# Substitutions in an antibody Fv directed at a pyridoxamine 5'-phosphate oxidase domain

The target was a pyridoxamine 5'-phosphate oxidase N-terminal domain-containing protein from Actinomycetes.

Target sequence: MKDWNDAARLFSTTAVAHLATLQPDGAPQVVPLWIDRHGDDALVLFSGAGSRKDRNITRDARVALSITAPDDPYVMAAVRGTVVERVEGEAGMALIDGLSQKYAGKPYGVREGLVAFIIRPTSWWSHDYGDAG

Starting Fv, numbered sequentially along each chain: VH: EVQLQESGPSLVKPSQTLSLTCSVTGDSITSDFWSWIRKFPGNKLEYMGYISYDGDTLYHPSLKSRISITRDTSKNQYYLQLNSVTTEDTATYYCARYLLEYWGQGTSVTVSS VL: DIVLTQSPATLSVTPGDSVSLSCRASQSVDDELHWYQQKSHESPRLLIKYADELESGIPSRFSGSGSGTDFTLSINSVETEDFGMYFCQQSYYGPLTFGGGTKLEIK

Computed backbone of the complex, before any changes:
Amino acid sequence: MKDWNDAARLFSTTAVAHLATLQPDGAPQVVPLWIDRHGDDALVLFSGAGSRKDRNITRDARVALSITAPDDPYVMAAVRGTVVERVEGEAGMALIDGLSQKYAGKPYGVREGLVAFIIRPTSWWSHDYGDAG
Amino acid sequence: EVQLQESGPSLVKPSQTLSLTCSVTGDSITSDFWSWIRKFPGNKLEYMGYISYDGDTLYHPSLKSRISITRDTSKNQYYLQLNSVTTEDTATYYCARYLLEYWGQGTSVTVSS
Amino acid sequence: DIVLTQSPATLSVTPGDSVSLSCRASQSVDDELHWYQQKSHESPRLLIKYADELESGIPSRFSGSGSGTDFTLSINSVETEDFGMYFCQQSYYGPLTFGGGTKLEIK
């Protein structure tokens, strides 16, 4: 059995993740973005309010993520999940500032027009060939 | 087919509140984001704001102190209120679905004494 | 706000000419840049979504290109019904912002 903490550890780093969402016609869209763990059992990311990601998630909350270590392509994780919360306003901005602090070392420069998403994982795997670590 | 229709007064006096209604057919206003846009004399468009499927709103920063967008999901309508209007608010007002693929016909509003 | 700068402000052409209209964003909007046409006394009409996706029912003489900050709307062989205003609009950050427009007019 794979432990969530093993899969989740890369999402706590400054590695860029890749989010897949479903377009209205069922085709995938994949974009790179910032991500972090949220509590013990979730992930958090953000988007512009009304962006393609936001509209795709609004229509179909199923998502997938992949991430690799920037220095080792054989250290990787993938997650399938469901967006369970769309967070606007001050609460959303606090989550986004936390992400910005992690990746850029400062609060996020855009102060409005953003939304955060909380993702509940439904399946995951990770791979570390052991040779890397 | 999604259709939107604006309604409301065509003349409003300075300092009064402009109130407009958008009636939507062919889609539920709880299934997408819904916008108000205006076009000034001189062909400049301004995105005024939206109301989301959850009822949350986002407003243009220059309007934030005097704009309100609300909805009535049972009537499938959403509303614009713009307080303390001046002659600079004279424009054609449009309602539109958020990616702006469906627009109302527009309603011309003049702010004048 | 993301500022969209359209150039030129006015473009005078003869039917049959091929033209390009420019839109530059003050910061990256990835591919979330859309193009609209508005003829006199009409509501705006979506032409191109997400930089290069032609909207259903729009003639194939319209095309879009670009990503990030620099975007182009191209009209191959302008027809008389194409004269009017053209606006770009971004949806990467809310609220949406529009460019100042390009007027396409007959020479």

All structures and binding effects below were computed, and confirming them would take experiments.

(1) Glutamine in place of VL Glu32 caused a large predicted loss of binding relative to the starting design, the initial parent. The glutamate had lain against target Ser51 and Arg52 and hydrogen-bonded to the Arg52 backbone, whereas the variant could not be placed reliably. Because glutamine is nearly the same shape, the negative charge probably mattered beside this basic patch.

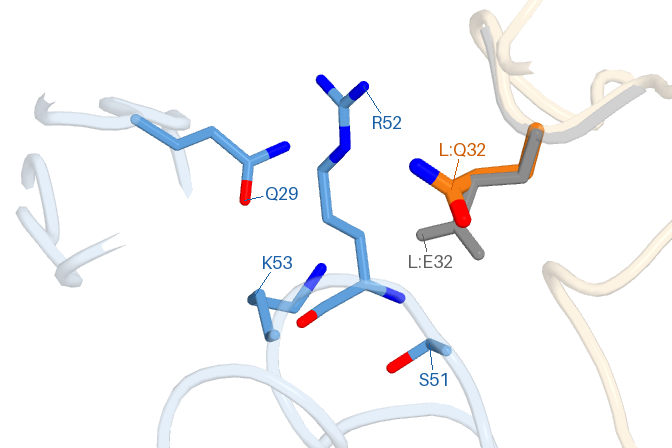
Glutamine in place of VL Glu32, overlaid on the parent's pose near target Ser51 and Arg52, with the old side chain gray, the new one orange and target residues blue. In every panel, a dashed line is a polar contact in that particular model; the description keeps to bonds found in a majority of the models.

(2) Arginine in place of VH Ser52, threonine in place of VL Tyr50 and alanine in place of VL Ser91 together brought a large predicted loss. No dependable complex emerged. Both serines had only grazed the target, but VL Tyr50 had rested on target Arg52. Losing that ring, or introducing a long cation near target Arg86, could have been responsible.

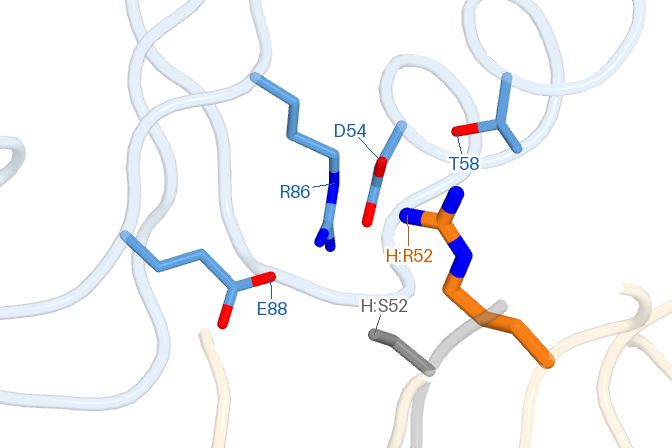
Arginine in place of VH Ser52, with target Arg86 and Glu88.

(3) Histidine in place of VH Asp56 gave a predicted gain, and this variant became the parent. The aspartate in CDR-H2 had pressed a like charge against target Glu88. Histidine kept the packing and added a hydrogen bond to Glu88, apparently turning a repulsion into a favorable contact.

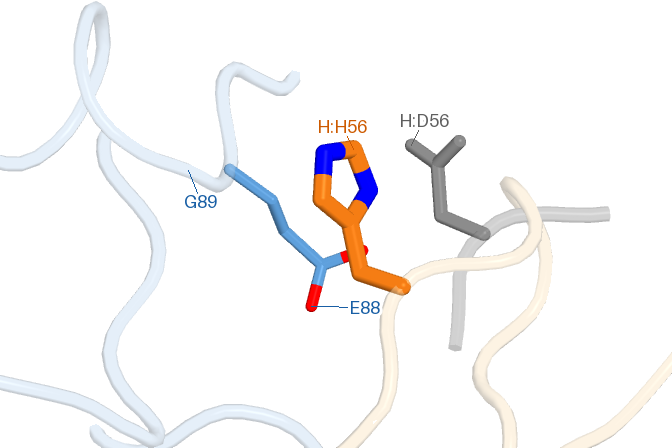
Histidine in place of VH Asp56, with target Glu88 and Gly89.

(4) With tyrosine in place of VH Phe33 and phenylalanine in place of VL Tyr93, predicted binding was essentially unchanged, and the parent stayed. VH Tyr33 still touched target Gly50 and traded contact with Ala49 for hydrogen bonds to Asp54 and Arg86. VL Phe93 gave up the hydrogen bond to target Tyr108 but packed against Gly48, Tyr108, Val110 and Leu114. VH Ser52 lost its bond to target Glu88, so the changes may have offset one another.

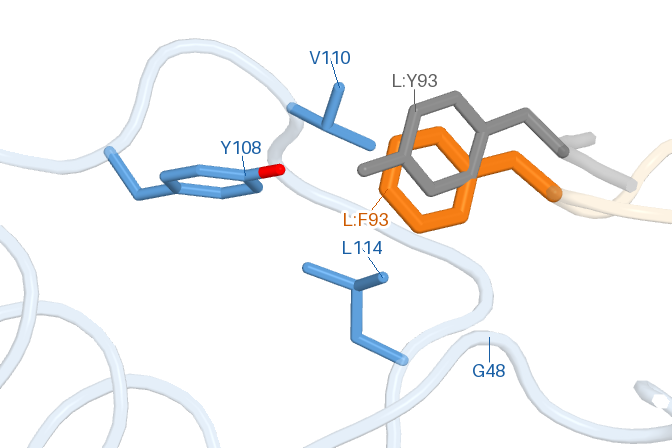
Phenylalanine in place of VL Tyr93, among target Gly48, Tyr108, Val110 and Leu114.

(5) Asparagine in place of VH Tyr53, with threonine in place of VL Ser91, produced a predicted loss. The tyrosine had covered target Thr58 and Arg86, while the shorter asparagine scarcely reached Thr58. VL position 91 remained peripheral. VH Phe33 also left target Ala49 and Gly50, and new contacts from VH Tyr98 did not seem to compensate.

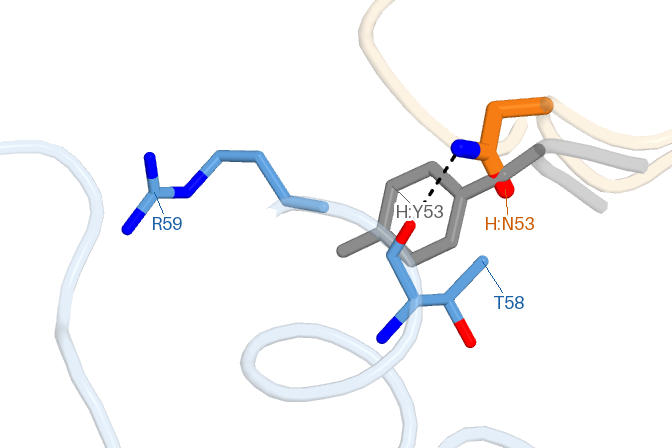
Asparagine in place of VH Tyr53, with the parent overlaid on the variant's pose near target Thr58 and Arg59.

(6) Asparagine in place of VH Asp32, leucine in place of VH Phe33 and phenylalanine in place of VL Tyr50 led to a large predicted loss. The binding mode became uncertain. In the parent, VH Asp32 formed a salt bridge with target Arg55, VH Phe33 lay over target Ala49 and Gly50, and VL Tyr50 met target Arg52. A neutral amide cannot form that bridge, although its share of the loss was not isolated.

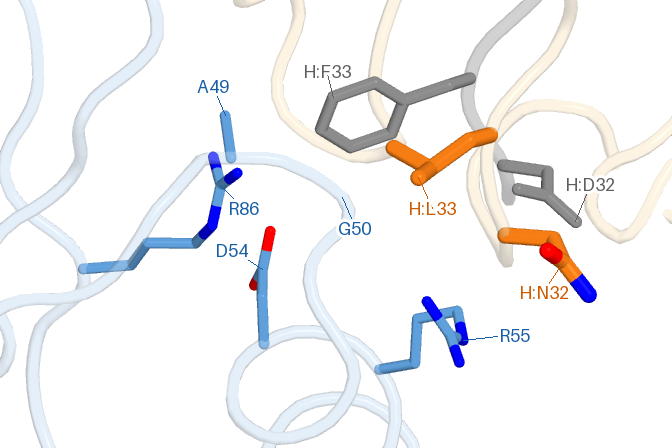
Leucine in place of VH Phe33 and asparagine in place of VH Asp32, with target Ala49, Gly50 and Arg55.

(7) Methionine in place of VH Phe33, aspartate in place of VH Tyr50 and isoleucine in place of VL Tyr50 also gave a large predicted loss. No credible pose was found. VH Tyr50 had made only marginal contact, but the other rings had packed on target Ala49, Gly50 and Arg52. Flat aromatic faces may suit an exposed glycine and an arginine better than aliphatic chains do.

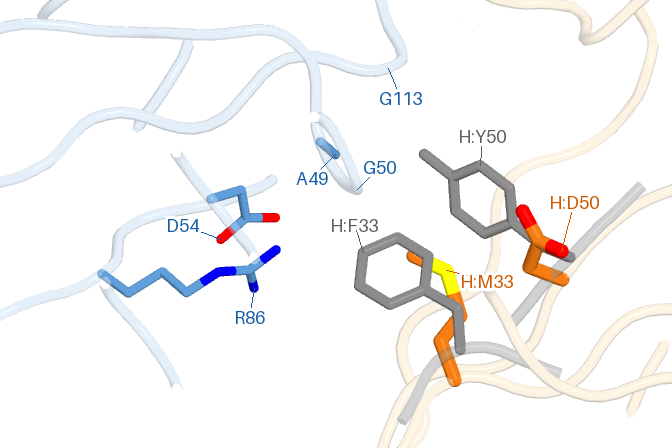
Methionine in place of VH Phe33 and aspartate in place of VH Tyr50, overlaid on the parent's pose near target Ala49, Gly50 and Gly113.

(8) Serine in place of VH His56, aspartate in place of VL Glu32 and phenylalanine in place of VL Tyr93 yielded a predicted gain, and all were carried forward. VL Asp32 preserved the charge and the contacts with target Ser51 and Arg52. Nearby, VL Asp30 gained a salt bridge to target Lys53 and packing on Val31, and VL Asp31 bonded to target Gln29. The shorter acid may have let CDR-L1 settle closer, though no substitution was tested alone. VL Phe93 packed on target Gly48, Tyr108 and Leu114, while VH Ser56 lost the bond to target Glu88 without restoring the repulsion.

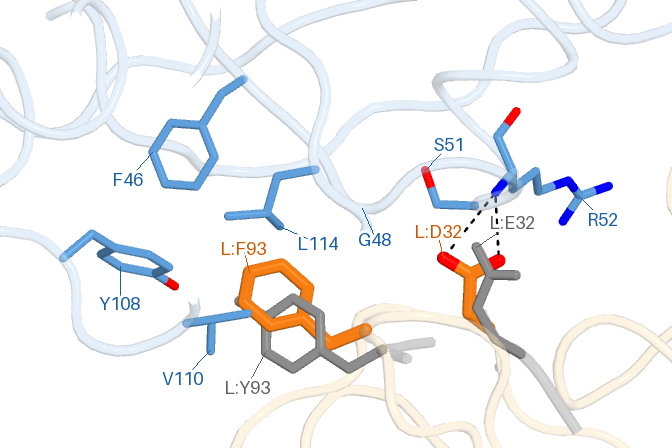
Phenylalanine in place of VL Tyr93 and aspartate in place of VL Glu32, with target Ser51, Arg52, Tyr108 and Leu114.

(9) Leucine in place of VL Asp31 was enough for a large predicted loss. The aspartate had hydrogen-bonded to target Gln29 and formed a salt bridge with Arg52, whereas leucine made no lasting contact. VL Asp30 also let go of target Val31 and Lys53, and VL Asp32 no longer packed on Arg52, suggesting that Asp31 anchored the loop.

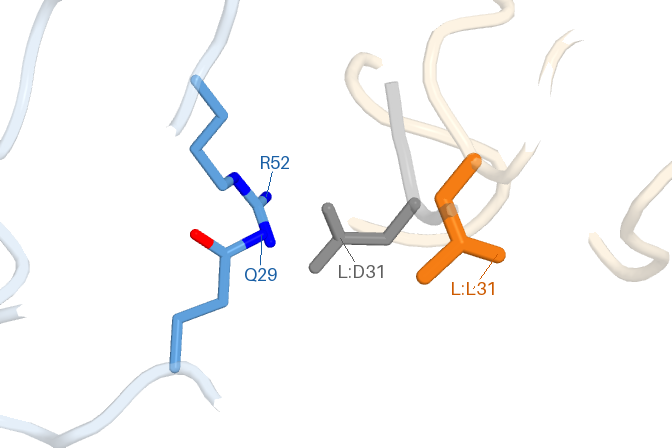
Leucine in place of VL Asp31, with target Gln29 and Arg52.

(10) Leucine in place of VL Asp31, now with valine in place of VL Tyr50, again brought a large predicted loss. Target Arg52 was deprived of both a charge partner and an aromatic neighbor, and the complex could not be modelled with confidence. Since the leucine alone had been so costly, the valine's contribution was unclear.

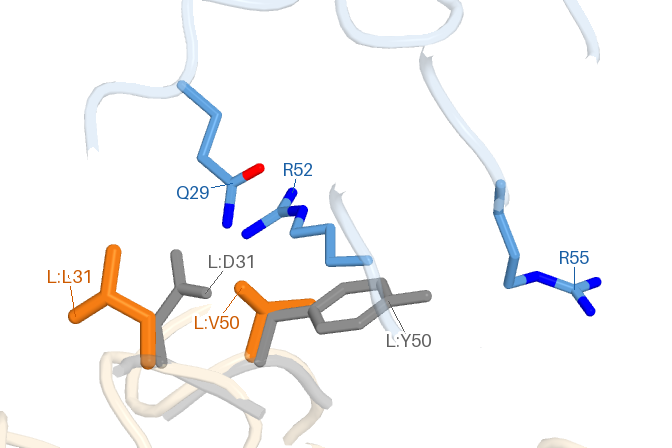
Leucine in place of VL Asp31 and valine in place of VL Tyr50, overlaid on the parent's pose near target Gln29 and Arg52.

(11) Glutamine in place of both VL Glu53 and VL Tyr92 resulted in a large predicted loss. The pose was unresolved. VL Glu53 had supplied a salt bridge from CDR-L2 to target Arg52, while VL Tyr92 had only brushed target Gly48, Ser51 and Lys53. The missing charge was the more evident explanation, though a structural role for the tyrosine remained possible.

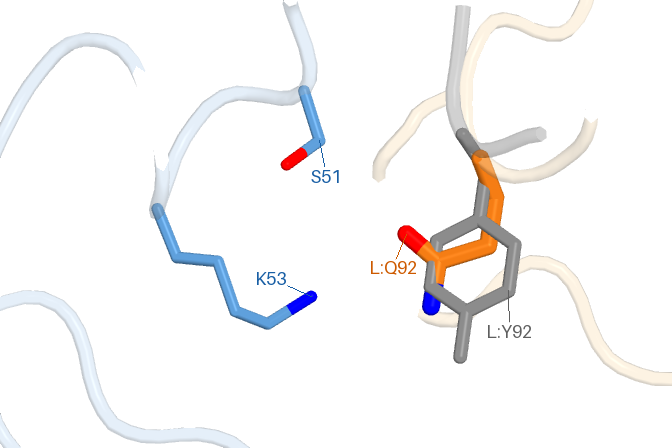
Glutamine in place of VL Tyr92, overlaid on the parent's pose near target Ser51 and Lys53.

(12) For aspartate in place of VH Tyr98, tryptophan in place of VL Asp30 and alanine in place of VL Phe93, the predicted loss was large. No trustworthy arrangement was obtained. The replaced residues had provided, respectively, packing on target Gly50, the salt bridge to Lys53, and cover for Gly48, Tyr108 and Leu114. Alanine was probably too small for that nonpolar patch, but any of the changes could have contributed.

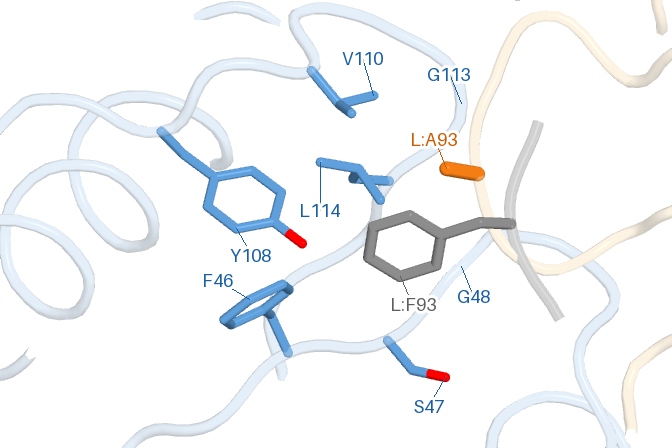
Alanine in place of VL Phe93, with target Gly48, Tyr108 and Leu114.

(13) Tyrosine in place of VH Phe33, aspartate in place of VH Tyr98 and glutamate in place of VL Asp32 caused a large predicted loss. The Fv shifted, and VH Asp98 formed a salt bridge with target Arg55 while VH Asp32 lost its own. VH Tyr33 bonded to target Asp54 and Thr58, and VL Glu32 kept the aspartate's contacts. Neither VH position 33 nor 98 now packed on target Gly50, so the new polar contacts seemed a poor exchange.

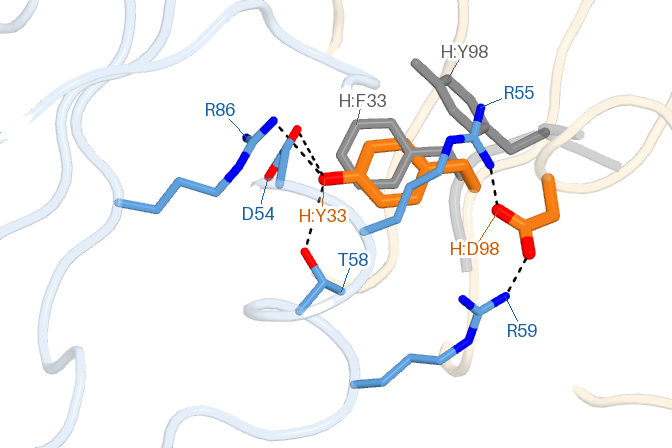
Tyrosine in place of VH Phe33 and aspartate in place of VH Tyr98, with the parent overlaid on the variant's pose near target Asp54, Arg55 and Thr58.

(14) Tyrosine in place of VH Asp32, valine in place of VH Phe33 and isoleucine in place of VH Tyr50 amounted to a large predicted loss. No reliable placement was found. As in variant 6, CDR-H1 had lost both the acid facing target Arg55 and the ring over Ala49 and Gly50, which probably outweighed the slight contacts of VH Tyr50.

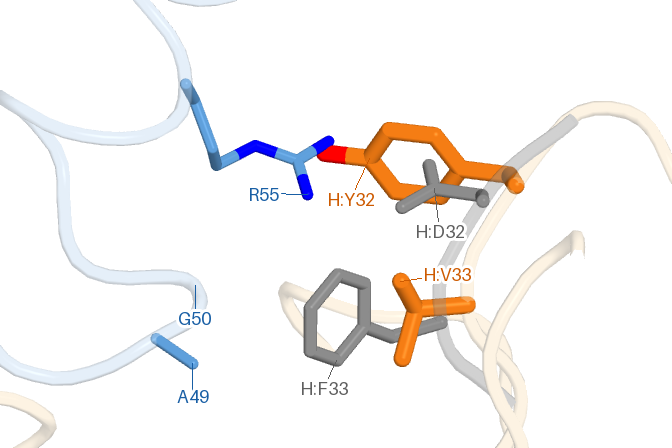
Valine in place of VH Phe33 and tyrosine in place of VH Asp32, overlaid on the parent's pose near target Ala49, Gly50 and Arg55.

(15) With isoleucine in place of VH Tyr53 and arginine in place of VL Gly94, a large loss was predicted. VH Ile53 lost the tyrosine's faint contact with target Thr58 and Arg86. VL Arg94 reached target Gly113, but VH Leu58 left that residue and VL Phe93 left target Gly48. A long side chain in place of glycine may have crowded its neighbors.

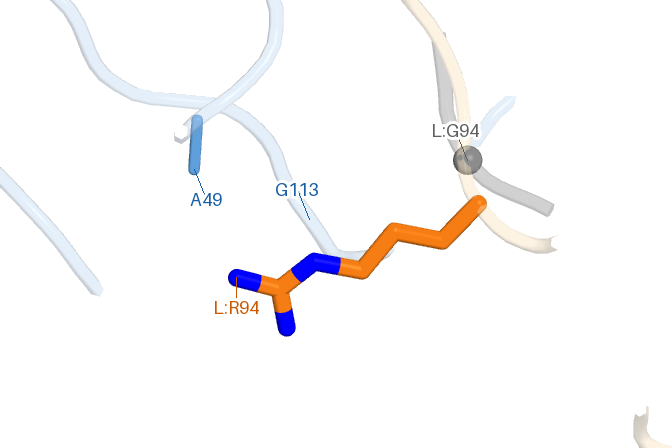
Arginine in place of VL Gly94, with target Ala49 and Gly113.

(16) Tyrosine in place of VH Phe33, with asparagine in place of VH Asp54, delivered a predicted gain and became the parent. VH Tyr33 gave up target Ala49 but stayed against Gly50 and hydrogen-bonded to its backbone and to Arg86. VH Asn54 replaced a like charge near target Glu88 with a hydrogen bond, and VH Ser56 bonded there too. Relief of repulsion would echo variant 3, although the two substitutions were not separated.

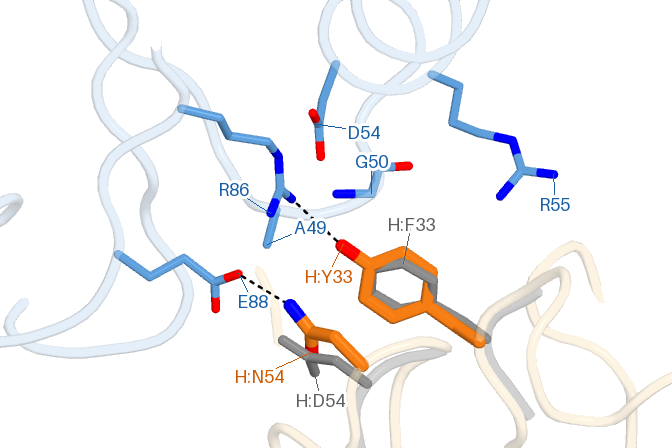
Tyrosine in place of VH Phe33 and asparagine in place of VH Asp54, with target Gly50, Arg86 and Glu88.

(17) Aspartate in place of VH Trp34 and tyrosine in place of VL Leu96 gave a large predicted loss. Neither original residue had steadily touched the target. VL Tyr96 bonded to the backbone of target Ala49, but VH Tyr33 left target Gly50 and VH Asn54 lost its bond to target Glu88. A charge replacing a probably buried tryptophan may have unsettled CDR-H1.

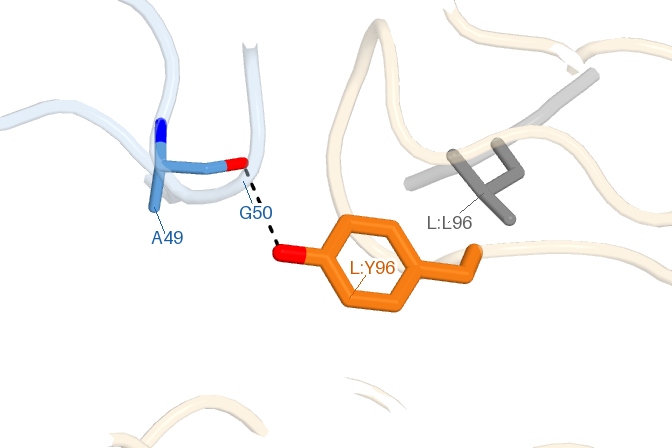
Tyrosine in place of VL Leu96, with target Ala49 and Gly50.

Variant 16 was the best design, with a confidently modelled interface and a large predicted gain over the start. It retained the substitutions giving VH Tyr33, Asn54 and Ser56, and VL Asp32 and Phe93.

Final Fv: VH: EVQLQESGPSLVKPSQTLSLTCSVTGDSITSDYWSWIRKFPGNKLEYMGYISYNGSTLYHPSLKSRISITRDTSKNQYYLQLNSVTTEDTATYYCARYLLEYWGQGTSVTVSS VL: DIVLTQSPATLSVTPGDSVSLSCRASQSVDDDLHWYQQKSHESPRLLIKYADELESGIPSRFSGSGSGTDFTLSINSVETEDFGMYFCQQSYFGPLTFGGGTKLEIK

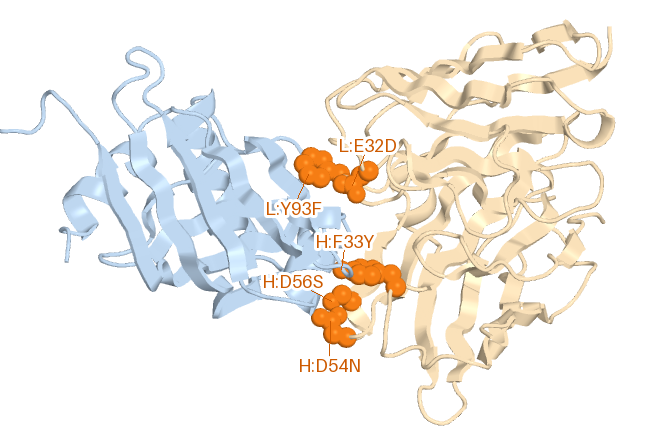
The final complex, with the target pale blue, the Fv pale orange and side chains differing from the start shown as orange spheres.

The predictions favored acids facing the target's basic patch: VL Asp31, Asp32 and Glu53 around Arg52, VL Asp30 at Lys53 and VH Asp32 at Arg55. Single substitutions supported this most directly at VL positions 31 and 32. Near target Glu88 they favored uncharged hydrogen-bond donors at VH positions 54 and 56, while VH Lys64 paired with target Glu112. Aromatic rings were preferred at VH positions 33 and 98 over target Gly50, at VL position 50 against Arg52, and at VL position 93 against Tyr108 and Leu114, though this evidence came from combined substitutions. The predictions argued against neutralizing the acids around the basic patch, placing acids beside target Glu88 or removing those rings, and less directly against enlarging VL Gly94 or disturbing VH Trp34 and VL Leu96.